The target is the small subunit of a bacterial pivalyl-CoA mutase: MTGERKIRCLLGMLGTDVHTKGIRTLAQLFRDNGIEVVYLGEHNTVDGMVNAVIQEDVDLVGISFSIATYLHYAKELIDAMRARGVDHVPVMVGGLVHPDDHEPLRKLGVSGIFGPGSTTPEILAFVHSACLPPVQ

The starting nanobody, numbered sequentially along its chain, is: QLQLVESGGGLVQAGGSMRLSCAASGFVSNYAVGWHRQAPGKQRELVAKIFGEKTKYDDSVKGRFTISRDNTKNTVYLQMNSLKVEDTAVYYCAARGDEGGKRRGYWGQGTQVTVSS

Structure prediction before any mutation:
Amino acid sequence: MTGERKIRCLLGMLGTDVHTKGIRTLAQLFRDNGIEVVYLGEHNTVDGMVNAVIQEDVDLVGISFSIATYLHYAKELIDAMRARGVDHVPVMVGGLVHPDDHEPLRKLGVSGIFGPGSTTPEILAFVHSACLPPVQ
Amino acid sequence: QLQLVESGGGLVQAGGSMRLSCAASGFVSNYAVGWHRQAPGKQRELVAKIFGEKTKYDDSVKGRFTISRDNTKNTVYLQMNSLKVEDTAVYYCAARGDEGGKRRGYWGQGTQVTVSS
Repeated sequence: MTGERKIRCLLGMLGTDVHTKGIRTLAQLFRDNGIEVVYLGEHNTVDGMVNAVIQEDVDLVGISFSIATYLHYAKELIDAMRARGVDHVPVMVGGLVHPDDHEPLRKLGVSGIFGPGSTTPEILAFVHSACLPPVQ
Repeated sequence: QLQLVESGGGLVQAGGSMRLSCAASGFVSNYAVGWHRQAPGKQRELVAKIFGEKTKYDDSVKGRFTISRDNTKNTVYLQMNSLKVEDTAVYYCAARGDEGGKRRGYWGQGTQVTVSS
């Protein structure tokens, strides 16, 4: 008789980034661990992604980057989320992110940063720490 | 096992202010913490949450309530200003985090807030 709600995570890539293997693997990991995935895949615009955040009422946004322009896309995403009143939703980024860009990303408002060396337990711990338990 | 103890509830006149506290027995700084409330005959609903620097508020309390965290005391606060009779409810603290590699979620037992006109 509980109205339990799974953590709902939106996963996608922005702009011309088409390297989907990592984000597809992450989506399966999340599903296998009881996390609901709204999978957007590739070819997303910032506005399209923010629309999905709102429409799907997600708890977390995960963005995979493998292109050099990720700081600009991250800024555009965070700014658009702020403009649309959903900047309270944590954002995690992963993929080929240079260590020198970790602090700039955090200052933009990115809540979690994960690279090739990140472990499955580390990523899952972040997801569970960022979201509240379901109502009993 | 993390314990959450709410305090600070009670009776207050409409327009007044009240601060709720959620003291944790072993809080870690990376926990998401939130306040929920349940009015008679209604479902429990999220009032406010905090994780890192990010907060979320229910539209009905935005601008009146403020959630904050003091990690040195393992305590999360809900400052409630401009209280309305509609804010009357049992308020519950909730937390989720990672403890030694295990994902854990916890609820407090609640504290009654009653706003009189």

Every structure and binding effect described here comes from computation, and none has been measured.

The first step is K102P, and it brings a large predicted loss. The binder's K102 sits in CDR3 and has no lasting contact with the target, yet with proline there, the nanobody cannot be placed reliably. Proline restricts the backbone and removes its amide hydrogen, so the trouble may lie in the shape of the loop. The starting design remains the parent, the best design so far and the base for the next mutation.

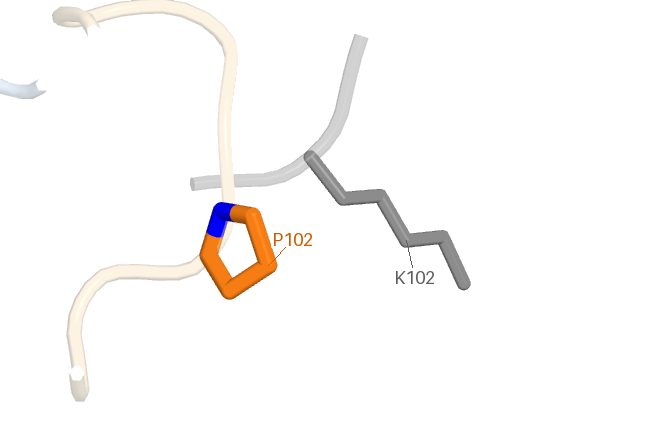
K102P on the parent's pose, with the old side chain in gray and the new one in orange; target residues, blue when drawn, are too distant to appear. Only one of the repeated predictions is pictured each time, with dashes for its possible hydrogen bonds; a bond that most other predictions lack is treated as absent in the text.

Next comes K56Y+A95W, which the calculation favors. In CDR2, K56 rests against the target's H88, while Y56 covers both D87 and H88, plausibly because a ring offers a broader surface. Position 95 in CDR3 only grazes target P133, before and after. Elsewhere in the binder, K49 gains hydrogen bonds to the target backbone at H88 and A130, while K54 loses its bond to D87. Neither mutation can be credited separately, and both go into the new parent.

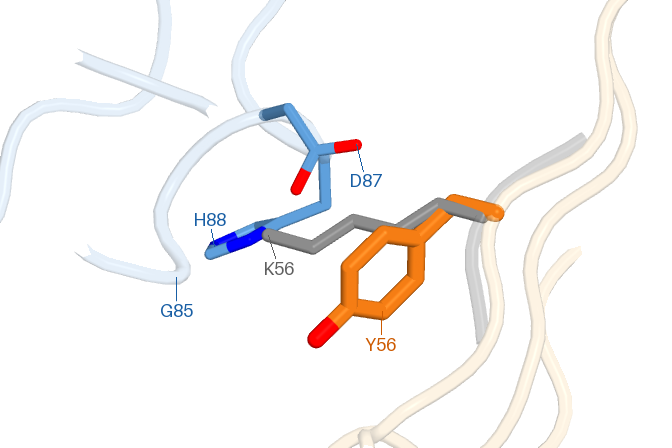
K56Y in the variant's pose, beside target residues G85, D87 and H88.

On this parent, K102P gives a predicted loss. The proline lies against the target's E4, but its CDR3 neighbor R103 comes away from A125 and H128 on a target helix. A stiffer loop may be buying a new contact at the expense of more useful ones, and the mutation is dropped.

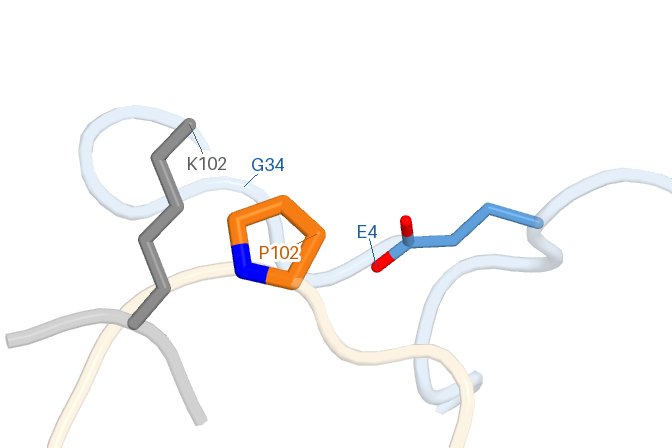
K102P in the variant's pose, with the target's E4 and G34.

A32R is strongly disfavored by the calculation. In CDR1, A32 makes a backbone-to-backbone hydrogen bond with target S129 and tucks its methyl group against A130. Where two main chains come this close, there is probably little room for a long, charged arginine. No dependable model of the complex emerges, and alanine stays.

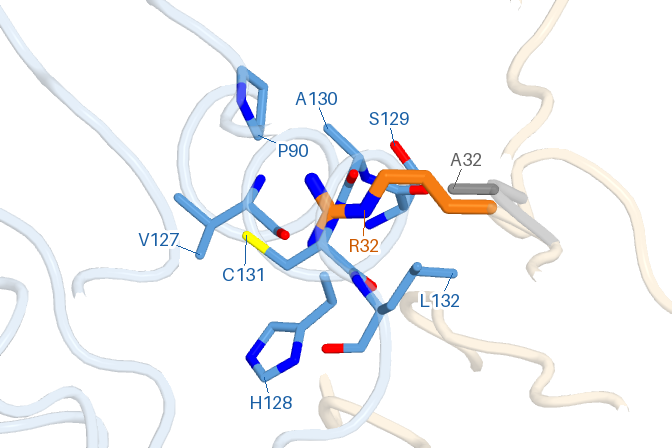
A32R on the parent's pose, among target P90 and residues V127 to L132.

The mutation K54V is predicted to be harmful. The lysine reaches out from CDR2 to hydrogen bond with the backbone of target G109, whereas valine, short and without a side-chain donor, merely brushes that residue. The binder's R96 also loses its hydrogen bond to target H128. Reach and a polar tip seem to matter at position 54, and the parent keeps its lysine.

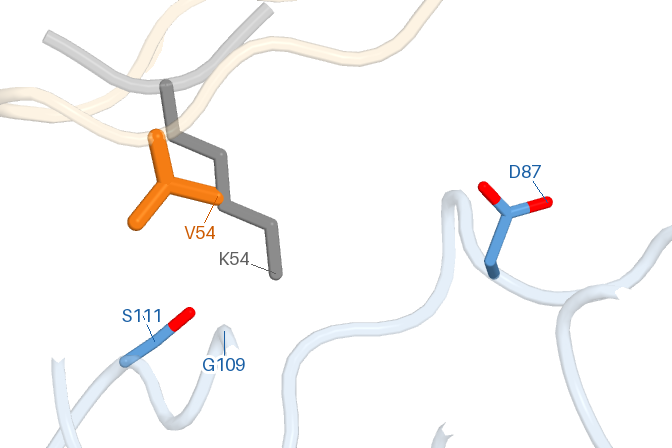
K54V alongside D87, G109 and S111 of the target.

With K49W, the predicted loss is large. K49, also in CDR2, donates hydrogen bonds to the target backbone at H88 and A130 and lies along L132, linking stretches that are far apart in sequence. A bulky, rigid indole is unlikely to reproduce that bridge. The variant has no convincing placement on the target and is set aside.

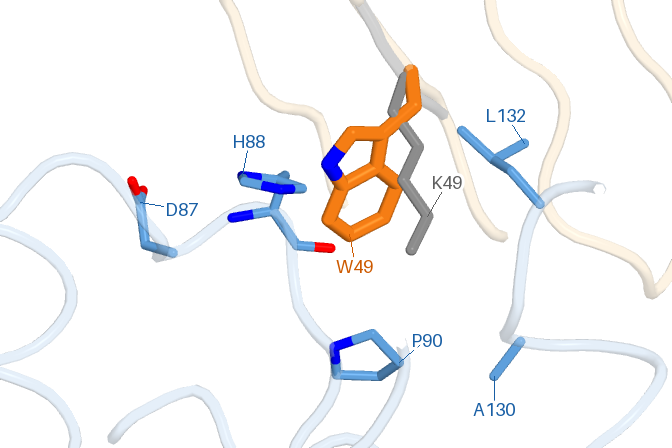
K49W on the parent's pose, surrounded by target D87, H88, P90, A130 and L132.

A94L+R96Q, a pair in CDR3, is predicted to be very harmful. In the parent, A94 sits against target P133, while R96 forms a salt bridge with E4, hydrogen bonds to H128 and touches I7 and C131 to P133. The variant yields no trustworthy complex, so its contacts cannot be read. Leucine may crowd the proline, glutamine may suit the site poorly, or both. Neither is kept.

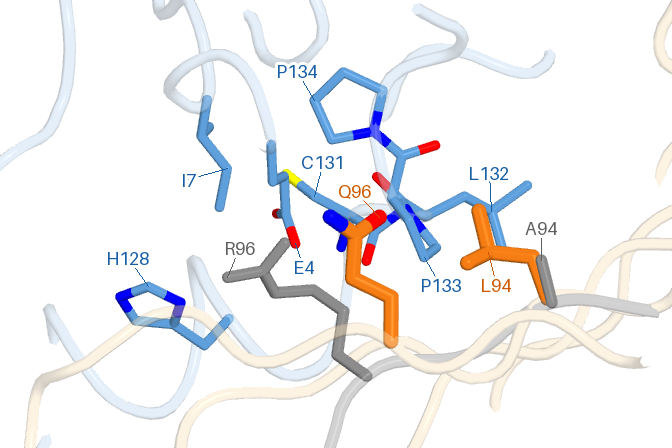
A94L+R96Q on the parent's pose, near the target's E4, I7, H128 and C131 to P134.

The following step, V33Y+R96I, produces a large predicted loss. V33 in CDR1 has only a glancing contact with target L132, and tyrosine needs considerably more space. Isoleucine replaces the flexible arginine with a side chain that branches right beside the backbone. Either could disturb the fit, but the modelled binding arrangement is too uncertain to tell, and the parent is unchanged.

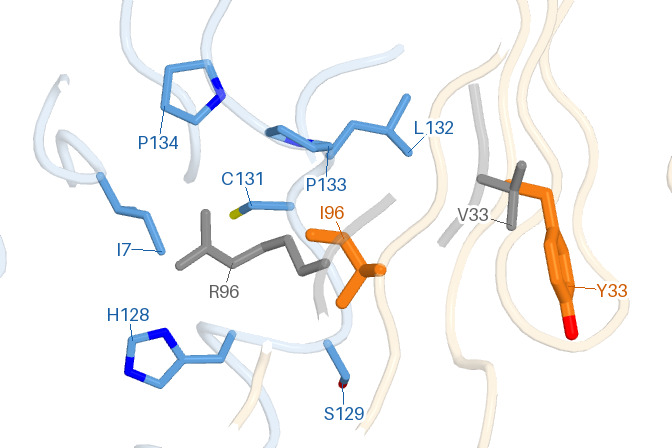
V33Y+R96I with target residues I7, H128, S129 and C131 to P134.

For G105E, the calculation is heavily unfavorable. The backbone of G105 in CDR3 hydrogen bonds to the target's E4, so the mutation would bring one negative charge near another. It also removes the backbone freedom peculiar to glycine. Either effect could explain why the variant finds no well-defined position on the target. Glycine is retained.

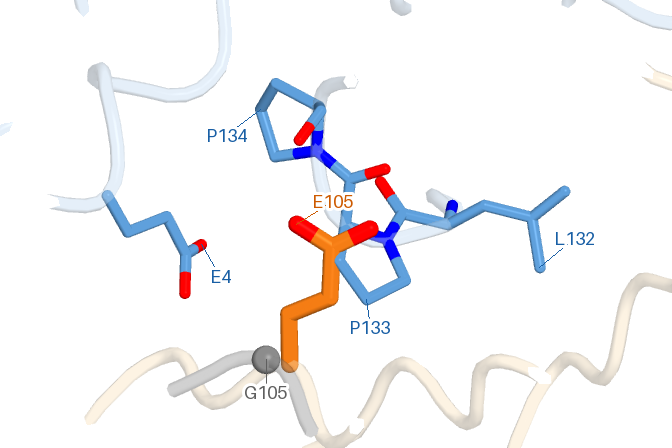
G105E on the parent's pose, with E4, L132, P133 and P134 of the target.

K49R is predicted to do substantial harm. Arginine preserves the positive charge, but the complex, with its bridge between the target's H88 and A130, is no longer modelled reliably. Charge alone is apparently not enough: lysine's compact amino group may fit between these backbone carbonyls in a way that a wide, flat guanidinium cannot. The parent holds on to K49.

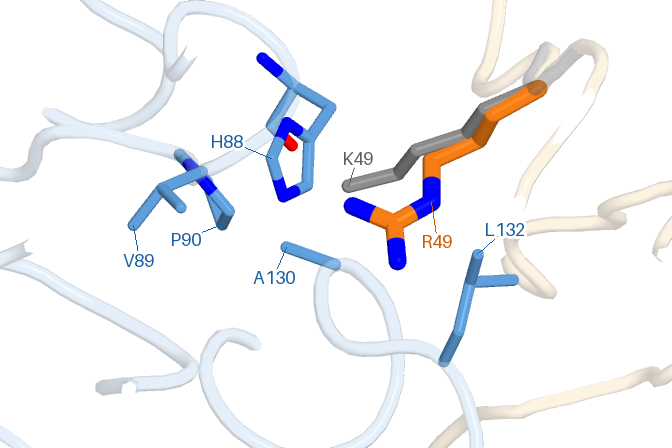
K49R on the parent's pose, next to target H88, V89, P90, A130 and L132.

Y106V gives a predicted gain. This position at the end of CDR3 hardly meets target P133 with either side chain, and the only other change is that the binder's R103 leaves target A125. The contacts do not explain the improvement. V106 joins Y56 and W95 in the parent.

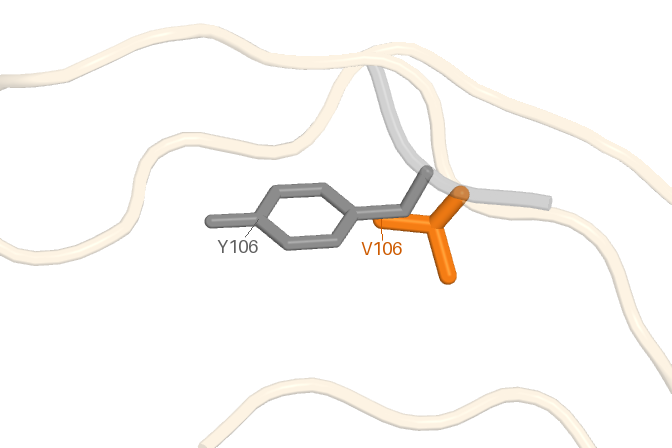
Y106V, with no target residue near enough to be drawn.

K102P, now combined with V106, is strongly disfavored. The proline just skims the target's E4, and the binder's R104 moves against that residue, while the hydrogen bonds from binder G105 to E4 and from binder R96 to target H128 disappear. Changes spread this widely along CDR3 again suggest that proline alters the loop as a whole. It is not carried forward.

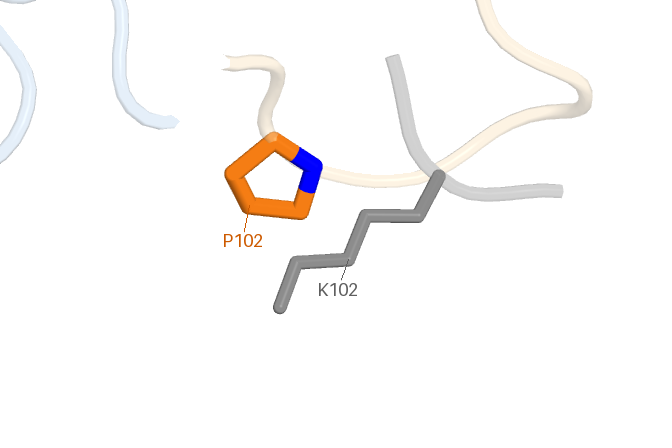
K102P in the variant's pose, without any target residue in drawing range.

At the next step, Y31G leads to a large predicted loss. The CDR1 tyrosine leans on target S129, the same residue that pairs with the backbone of the binder's A32. Glycine removes the ring and probably loosens the chain just beside that hydrogen bond. The nanobody is left without a credible binding position, so Y31 stays.

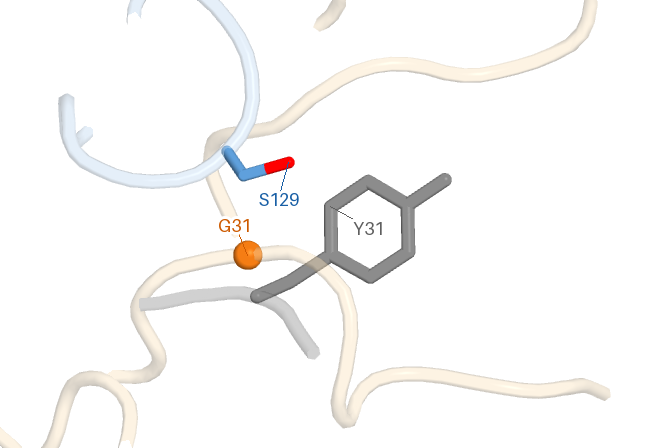
Y31G on the parent's pose, beside the target's S129.

R96A is predicted to be helpful. The binder gives up this arginine's salt bridge to target E4, its hydrogen bond to H128 and its contacts with I7 and C131 to P133, and the alanine simply nestles against S129. Meanwhile the binder's D98 settles onto target A125 and H128 and makes its own hydrogen bond to the histidine. A likely reading is that the small side chain lets CDR3 sit better on this helix, so a residue with many contacts is not necessarily the best one for its place. A96 enters the parent.

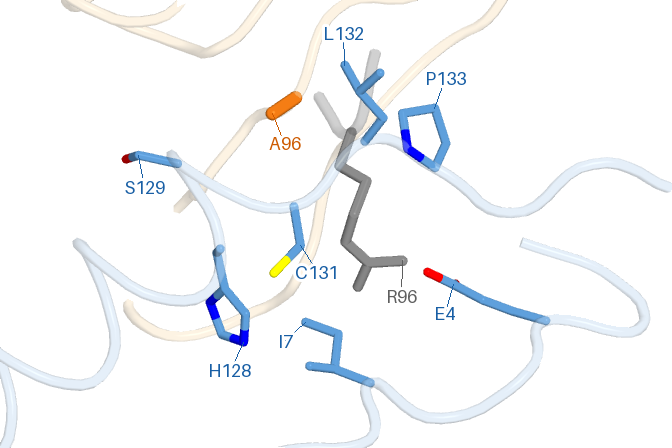
R96A amid the target's E4, I7, H128, S129 and C131 to P133.

V33W+R103L comes out as a large predicted loss. In the current parent, R103 forms a salt bridge with target E4, hydrogen bonds to the backbone of R5 and L132, and lies against I7 and H128. Leucine can make none of those polar links. The nanobody is modelled in a different orientation, with L103 on a hydrophobic target patch including I113, F114, I123 and F126, and W33 without a stable partner. The two mutations cannot be disentangled, and both are discarded.

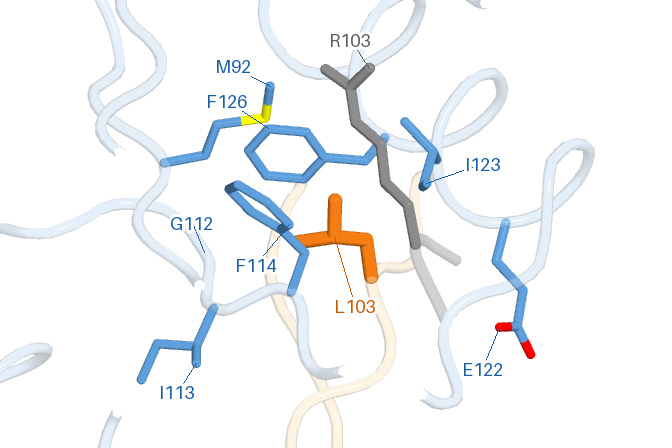
R103L in the variant's pose, with target M92, G112, I113, F114, E122, I123 and F126.

K49L is heavily disfavored by the calculation. Leucine offers hydrocarbon surface but has no side-chain donor for the target backbone at H88 and A130, and it ends up against A125 as the binder shifts position. Taken with tryptophan and arginine, this suggests that the site needs both lysine's slim shape and its amino tip. The parent stands.

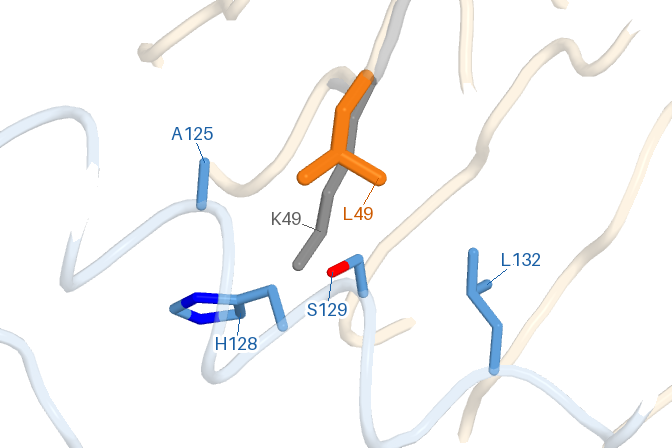
K49L in the variant's pose, near A125, H128, S129 and L132 of the target.

N30G is predicted to be harmless, leaving the design about level with the parent. Asparagine and glycine alike make only faint contact with target S129, so this CDR1 side chain seems to contribute little, in contrast to its neighbor Y31. With no clear gain, the mutation is not adopted.

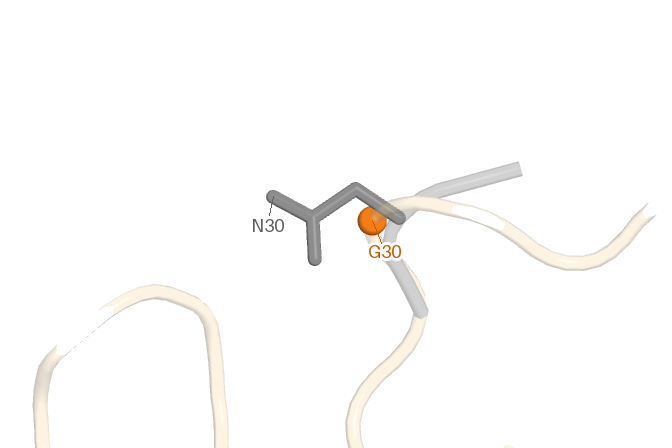
N30G, with no target residue close enough to show.

The best design overall carries K56Y+A95W+R96A+Y106V, a large predicted gain over the start, and its interface is modelled with confidence: QLQLVESGGGLVQAGGSMRLSCAASGFVSNYAVGWHRQAPGKQRELVAKIFGEKTYYDDSVKGRFTISRDNTKNTVYLQMNSLKVEDTAVYYCAWAGDEGGKRRGVWGQGTQVTVSS

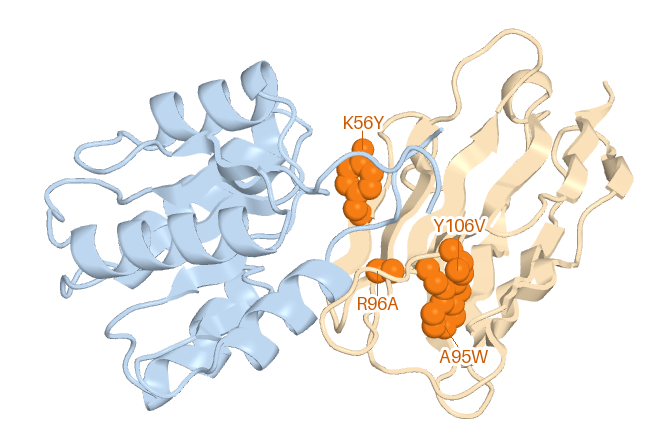
The whole final complex, with the target in pale blue, the binder in pale orange and the side chains that differ from the start as orange spheres.

The predictions favor a binder that fits closely against the target's A125 to A130 helix while also holding the loop around H88. On the helix, that means an aromatic Y31 against target S129, a small A32 whose backbone can pair with it, and F51 spread over the target's S111, F126, S129 and A130. In CDR3, alanine is preferred to arginine at position 96, with D98 hydrogen bonding to target H128.

Much of the polar recognition is aimed at the target's backbone and uses long hydrogen bond donors. The binder's K49 bridges H88 and A130 and tolerates none of the replacements tried. Its K54 reaches D87 and G109, and its R103 reaches R5 and L132 while pairing with the charge of E4. Nonpolar surface completes the site: binder L46 and Y56 meet target H88, and binder A94 and W107 lie along the target's tail, which runs through P133 to V135. Y56 is favored only as a pair with W95, and the benefit of V106 has no evident explanation in the contacts.

The calculations argue against a long, charged side chain at binder position 32, a short hydrophobic one at 54, glycine at 31 and glutamate at 105. They also disfavor proline at 102 in every background tried, even though the lysine it replaces has no consistent contact with the target.